# Mutating a minibinder against a cyanobacterial tetratricopeptide repeat protein

The target was a tetratricopeptide repeat protein from Cyanobacteriota, possibly a single domain of it: MSQIQEKHTTAMDLAEAGFTAKLQGNLEQASQLIREAFENEQAAAELIAHQLDAEPSRSILHRSAATLAVDCGEFKAAERLIATALSGNPPEQIAEELKDLFIKINLRPYLERNGINIDNEKINALILKSK

The starting design was a 77-residue minibinder: QEERERRRERILERFERLLELAIETFEEETRGASPRERRRLRELLPALIRYLFTIEMFRLEFEEAVFEEEEEEERRR

The predicted pose of the binder on its target:
């Protein structure tokens, strides 16, 4: 648990540094910091992935890692993290958030394959309304 | 219990500092900005604040989960 806690704390600190960099207009630095945050949170999720009884911590870490993965454009990693969490026993609220994130990742590619072009702002609005 | 409250206070203080930094930066950038830049900043700032809130909630939720899990483990002994 302490190694998991250390990686999670590092990830949150890096994500905050990414926020500060975005605020200052340093977008390249922000991207680097957010990617490092994702890598640390992913490592924390991987360390807890096999501890199916460690809820809600297991699901919390997978949700945050998947959220950061999406922020980095790592959609395959996000899908893997979501699937790993959902295959266990996530608390209901976290499970619903993971499903929402999965839809967010996959809806636009699905619509585009079917000849429909819709921007990300419309997709996000539809997901928010479904809640 | 006192340690849990101390952790929660640190998280809230961090959030407040970052929020103040965001407001100050917005005011500074707006003061010297063209009309186009001011519109862009007004559109970006709410998203940045939501991002910050999301990160601090991830931090708080994990801290709460670890604390509750440790208490549950102690009760089983």

All structures and binding outcomes here were predicted by computer, and none was measured in a lab.

## Candidate 1: R59Y

The R59Y variant showed reduced predicted binding. R59, on the binder's second helix, had formed salt bridges with the target's D13 and E16 while resting against M12 and hydrogen-bonding to its backbone. Tyrosine touched the target's T9, M12 and E16 and hydrogen-bonded to D13, but apparently suited this acidic patch less well. The starting design remained the template, the design that received the next mutation.

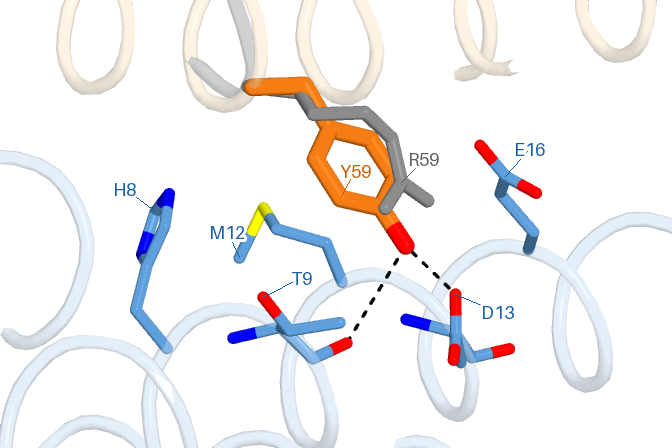
R59Y, with the old side chain in gray, the new one in orange, and target residues including M12, D13 and E16 in blue. Throughout, dashed lines are the polar contacts of just the one model drawn; the discussion ignores those that don't recur across predictions.

## Candidate 2: E61D and F62N

Together, E61D and F62N pushed predicted binding sharply downward. On the second helix, E61 had paired with the target's R63, and F62 had nestled among the target's Q5, H8, S57, I60 and L61. This candidate could not be placed reliably. Losing the ring from a partly hydrophobic site was a plausible cause, though this pair alone could not establish that.

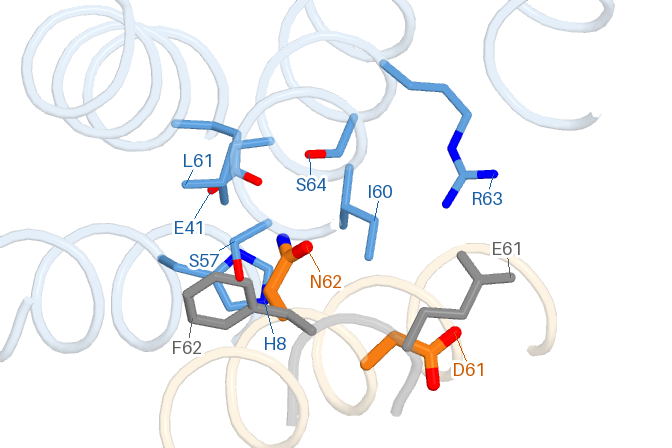
E61D and F62N laid onto the template's pose, near target residues H8, S57, I60, L61 and R63.

## Candidate 3: R59E

With R59E installed, the binder was predicted to be far inferior. No convincing bound arrangement emerged. Glutamate would have faced the target's acidic D13 and E16, arginine's former partners, so repulsion probably contributed.

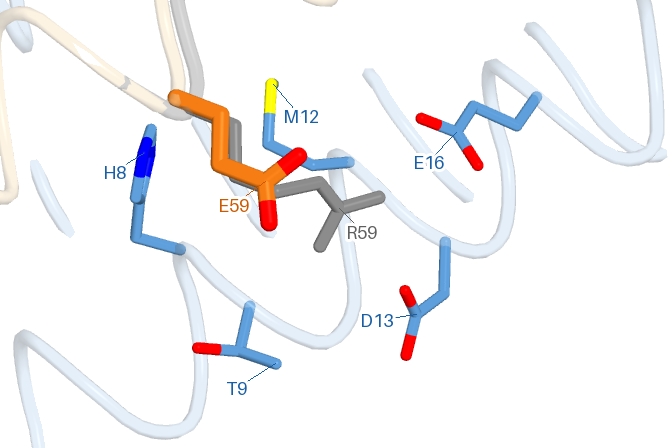
R59E beside target residues M12, D13 and E16.

## Candidate 4: L21I

Our model suggested that L21I hindered recognition of the target. L21, on the binder's first helix, had leaned against the target's L23, whereas isoleucine made no lasting contact. The two side chains are equal in size, so branching closer to the backbone may have cost the necessary reach.

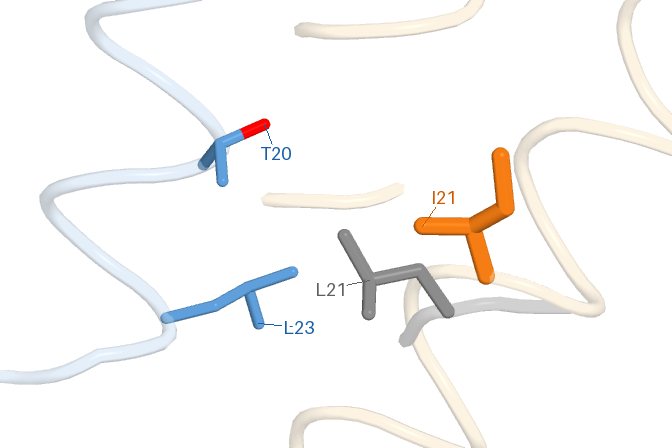
L21I near target residues T20 and L23.

## Candidate 5: R59H

As for R59H, the binder ended up with about the same predicted binding, and the template stayed. Histidine gave up arginine's salt bridges but sat against the target's H8 and M12. Among other shifts, the binder's R14 paired with the target's D13. These gains may have offset the losses, although the same R14 pairing had not rescued tyrosine.

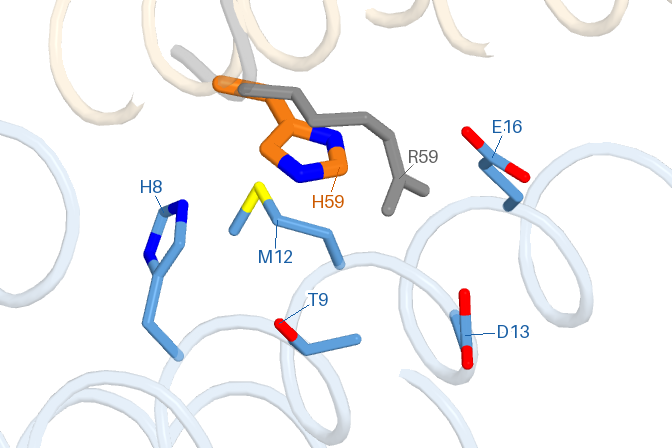
R59H among target residues H8, M12, D13 and E16.

## Candidate 6: F58Y

The F58Y variant showed essentially unchanged binding in the model and was not kept. F58, on the second helix, had covered the target's M12, S64 and T67. Tyrosine exchanged M12 for the target's R63 and added a hydrogen bond to T67, seemingly an even trade.

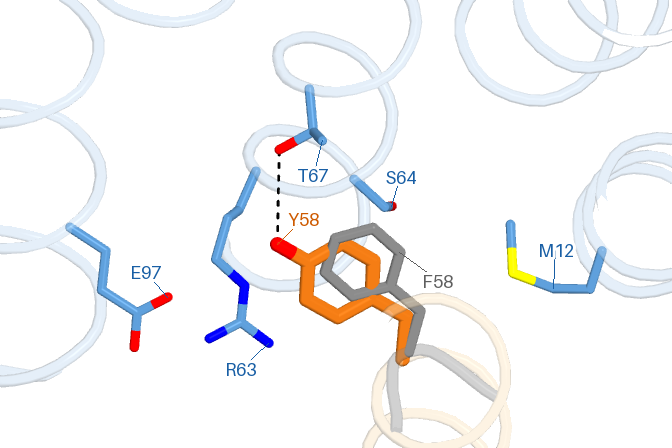
F58Y with target residues M12, R63, S64 and T67.

## Candidate 7: V66I

Basically, V66I moved predicted binding nowhere, so the template kept valine. Late in the second helix, V66 had only grazed the target's Q5 and S57. Isoleucine reached the target's M1, but a contact with a loop at the very start of the chain may have been worth little.

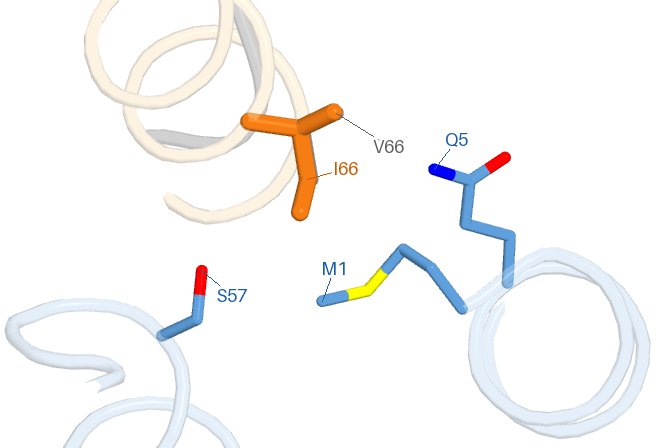
V66I near target residues M1, Q5 and S57.

## Candidate 8: L52D

With L52D in place, the model rated the binder far inferior. L52, on the second helix, had lain against the target's F19, and the mutant found no dependable position on the target. Burying a charge beside an aromatic ring is costly, which likely explained the drop.

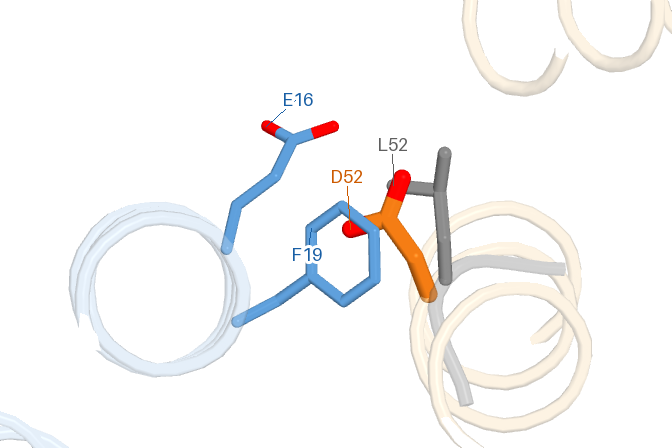
L52D beside target residues E16 and F19.

## Candidate 9: Y51N and M57K

Our model suggested that Y51N and M57K, both on the second helix, together enhanced recognition of the target. Y51 had touched the target's A15 and F19 and hydrogen-bonded to the A15 backbone; the smaller asparagine kept only F19. M57 had lacked a steady partner, whereas lysine formed a salt bridge with the target's E97, despite lying near the target's positive R63.

Either the new charge pair or the removal of a bulky ring could have helped. Both mutations entered the template.

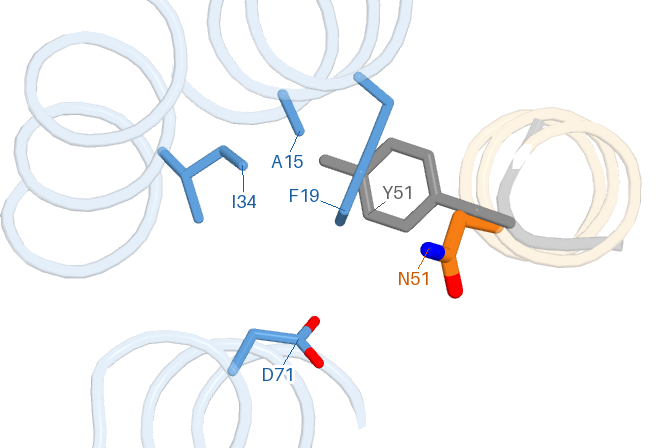
Y51N with target residues A15, F19, I34 and D71.

## Candidate 10: N51F

As for N51F, the binder was predicted to bind worse than the new template. Phenylalanine kept asparagine's contact with the target's F19 and added A15 and I34. Elsewhere, the binder's R14 gained salt bridges, but its E29, L52 and I55 lost touch with the target's Q24, E16 and F19, respectively. Fitting in the ring may have disturbed the surrounding packing.

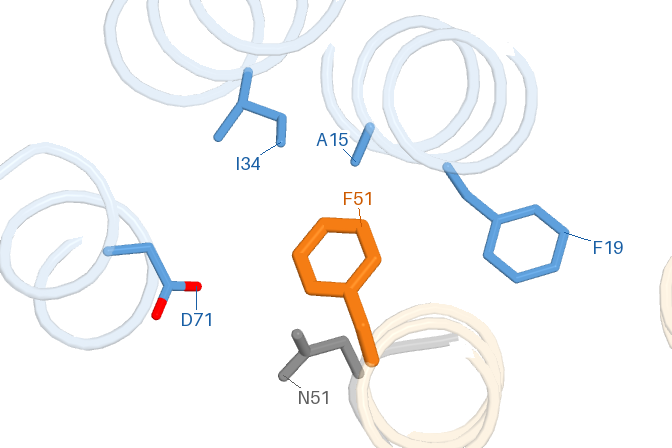
N51F among target residues A15, F19 and I34.

## Candidate 11: L48R and R59D

The variant carrying L48R and R59D showed reduced computed binding. L48, on the second helix, had pressed against the target's L23, which arginine only brushed. Aspartate at 59 still touched the target's M12 and hydrogen-bonded to H8, but lost the salt bridges to D13 and E16. The binder's K57 also parted from the target's E97.

Poorer packing and charge repulsion could both have contributed. The contacts did not explain why this drop was milder than that of R59E.

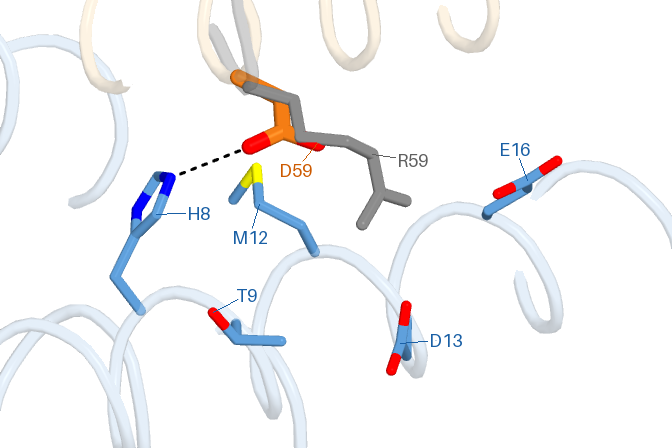
R59D beside target residues H8, M12, D13 and E16.

## Candidate 12: L52K and E61K

L52K and E61K drove predicted binding steeply downward. In the template, L52 lay against the target's E16, while E61 touched the target's I60 and paired with R63. The mutant yielded no trustworthy complex. Lysine at 61 may have repelled R63, and position 52 may have tolerated charge poorly, but the effects were not separated.

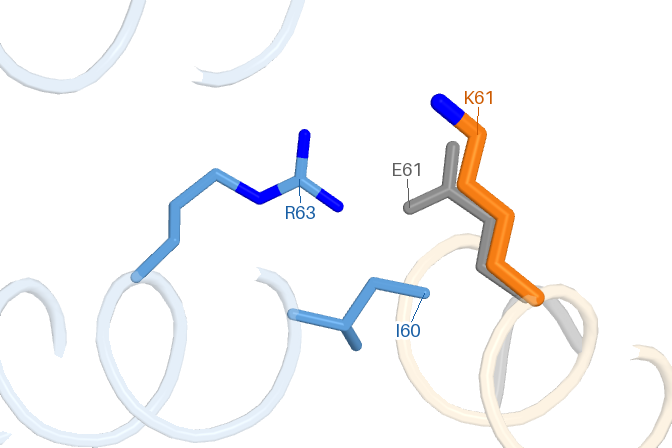
E61K near target residues I60 and R63.

## Candidate 13: R59A

With R59A installed, the binder came out far inferior in the prediction. It had no reliable placement, and alanine could hardly replace arginine's contacts with the target's M12, D13 and E16. Since histidine had been tolerated earlier, losing most of the side chain probably mattered beyond losing its charge.

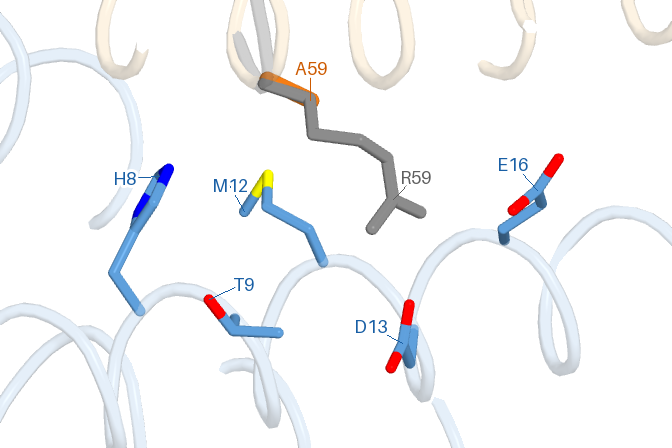
R59A with target residues M12, D13 and E16.

## Candidate 14: I55V

The model indicated that I55V weakened recognition of the target. Like isoleucine at this second-helix position, valine touched the target's M12, A15 and F19, so the contacts offered no direct explanation. Being one carbon smaller, it may have filled that hydrophobic patch less snugly.

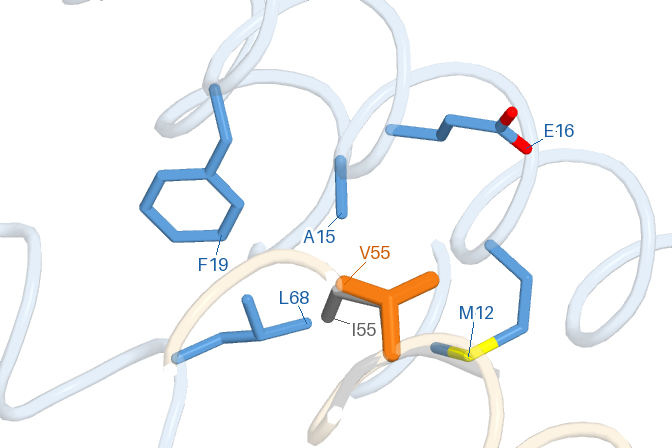
I55V among target residues M12, A15 and F19.

## Candidate 15: E61D

As for E61D alone, the binder ended up with better predicted binding, and the mutation joined the template. Aspartate preserved both the contact with the target's I60 and the salt bridge to R63. Meanwhile, the binder's F58 reached R63, and its R17 paired with the target's E16.

The shorter acid may have held the target's R63 in a more favorable position. This result also pointed to F62N as the likely problem in candidate 2, although the template had since changed.

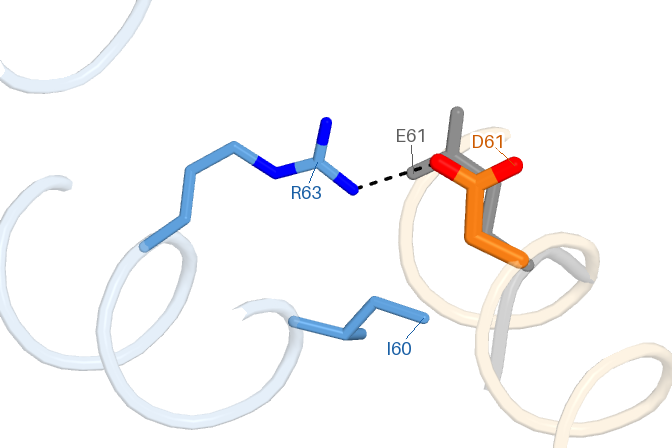
E61D beside target residues I60 and R63.

## Candidate 16: K57Q and A65V

The variant with K57Q and A65V showed greatly reduced predicted binding. Glutamine lost lysine's salt bridge to the target's E97 and found no steady replacement. Further along the helix, valine kept alanine's contact with the target's P56 and added S57, while the binder's F62 left the target's I60 and touched M1. The missing charge pair, crowding by valine, or both could have been responsible.

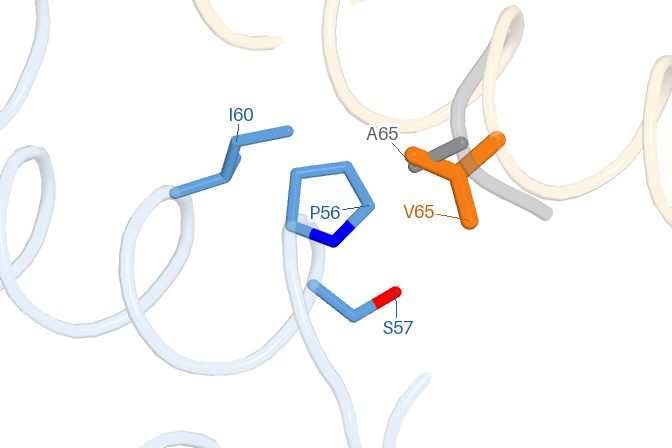
A65V near target residues P56, S57 and I60.

## Candidate 17: N51F

On the template that now carried E61D, N51F pushed modelled binding far downward. The ring again reached past the target's F19 to A15 and I34. The binder's L52 shifted from the target's E16 to F19, and its R17 and T25 lost the target's E16 and Q24, respectively. Once more, extra contact at 51 seemed to come at the expense of the wider fit.

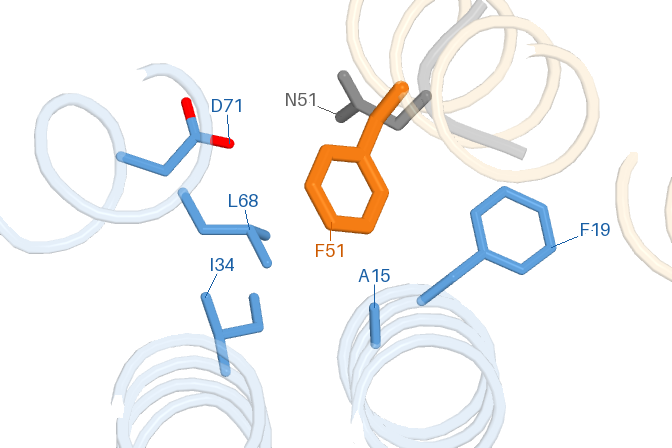
N51F with target residues A15, F19, I34 and L68.

## Candidate 18: E56T

With E56T installed, the binder was predicted to be far superior, and the mutation was kept. E56, on the second helix, had held its negative charge close to the target's E16. Threonine made no steady target contact, so the benefit probably came from removing that repulsion.

The binder's R14 now paired with the target's D13 and E16, and its L48 reached the target's T20. Some contacts disappeared, including the salt bridge from the binder's R17 and the hydrogen bond from its R59 to the target's backbone.

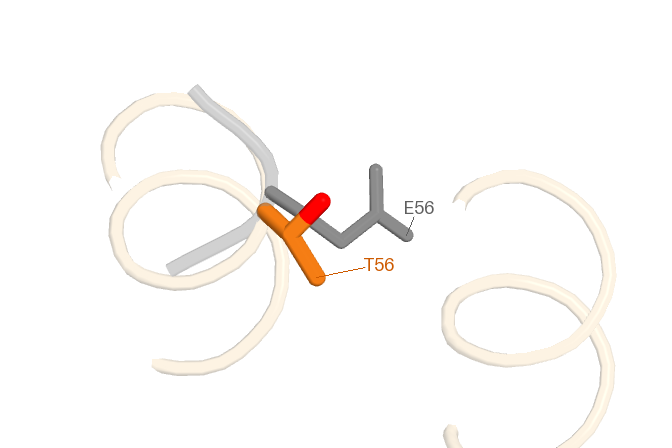
E56T, with no target residue close enough to be drawn.

## The final design: Y51N, E56T, M57K and E61D

Candidate 18 was the best overall, with a confidently modelled interface and far better predicted binding than the starting design.

Its sequence was: QEERERRRERILERFERLLELAIETFEEETRGASPRERRRLRELLPALIRNLFTITKFRLDFEEAVFEEEEEEERRR

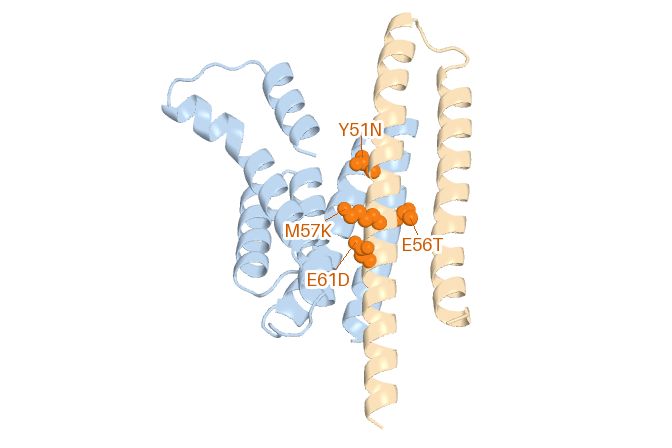
The final complex, with the target in pale blue, the binder in pale orange, and the side chains changed by Y51N, E56T, M57K and E61D as orange spheres.

## What this target wants from a binder

The predictions favored a hydrophobic stripe along the binder's second helix. L48 met the target's F19 and L23, L52 lay against its E16, and I55 covered its M12, A15 and F19. Further along, F58 rested on the target's M12, R63, S64 and T67, and F62 on its Q5, H8, I60 and L61. Tyrosine served about equally well at 58, but even the conservative I55V and, on the first helix, L21I lowered predicted binding.

Around that stripe, the predictions favored complementary charges: the binder's R14 and R59 facing the target's D13 and E16, a short acid at 61 facing the target's R63, and possibly lysine at 57 facing the target's E97, though that position was never changed alone. Histidine was the only tested replacement tolerated at 59. Small, neutral, polar side chains were preferred at 51 and 56.

The features to avoid, according to the model, were acids at binder positions 56 and 59, alanine or tyrosine at 59, aspartate at 52, and phenylalanine at 51. Paired mutations also cast doubt on arginine at 48, lysine at 52 or 61, removing the ring at 62, and enlarging the alanine at 65.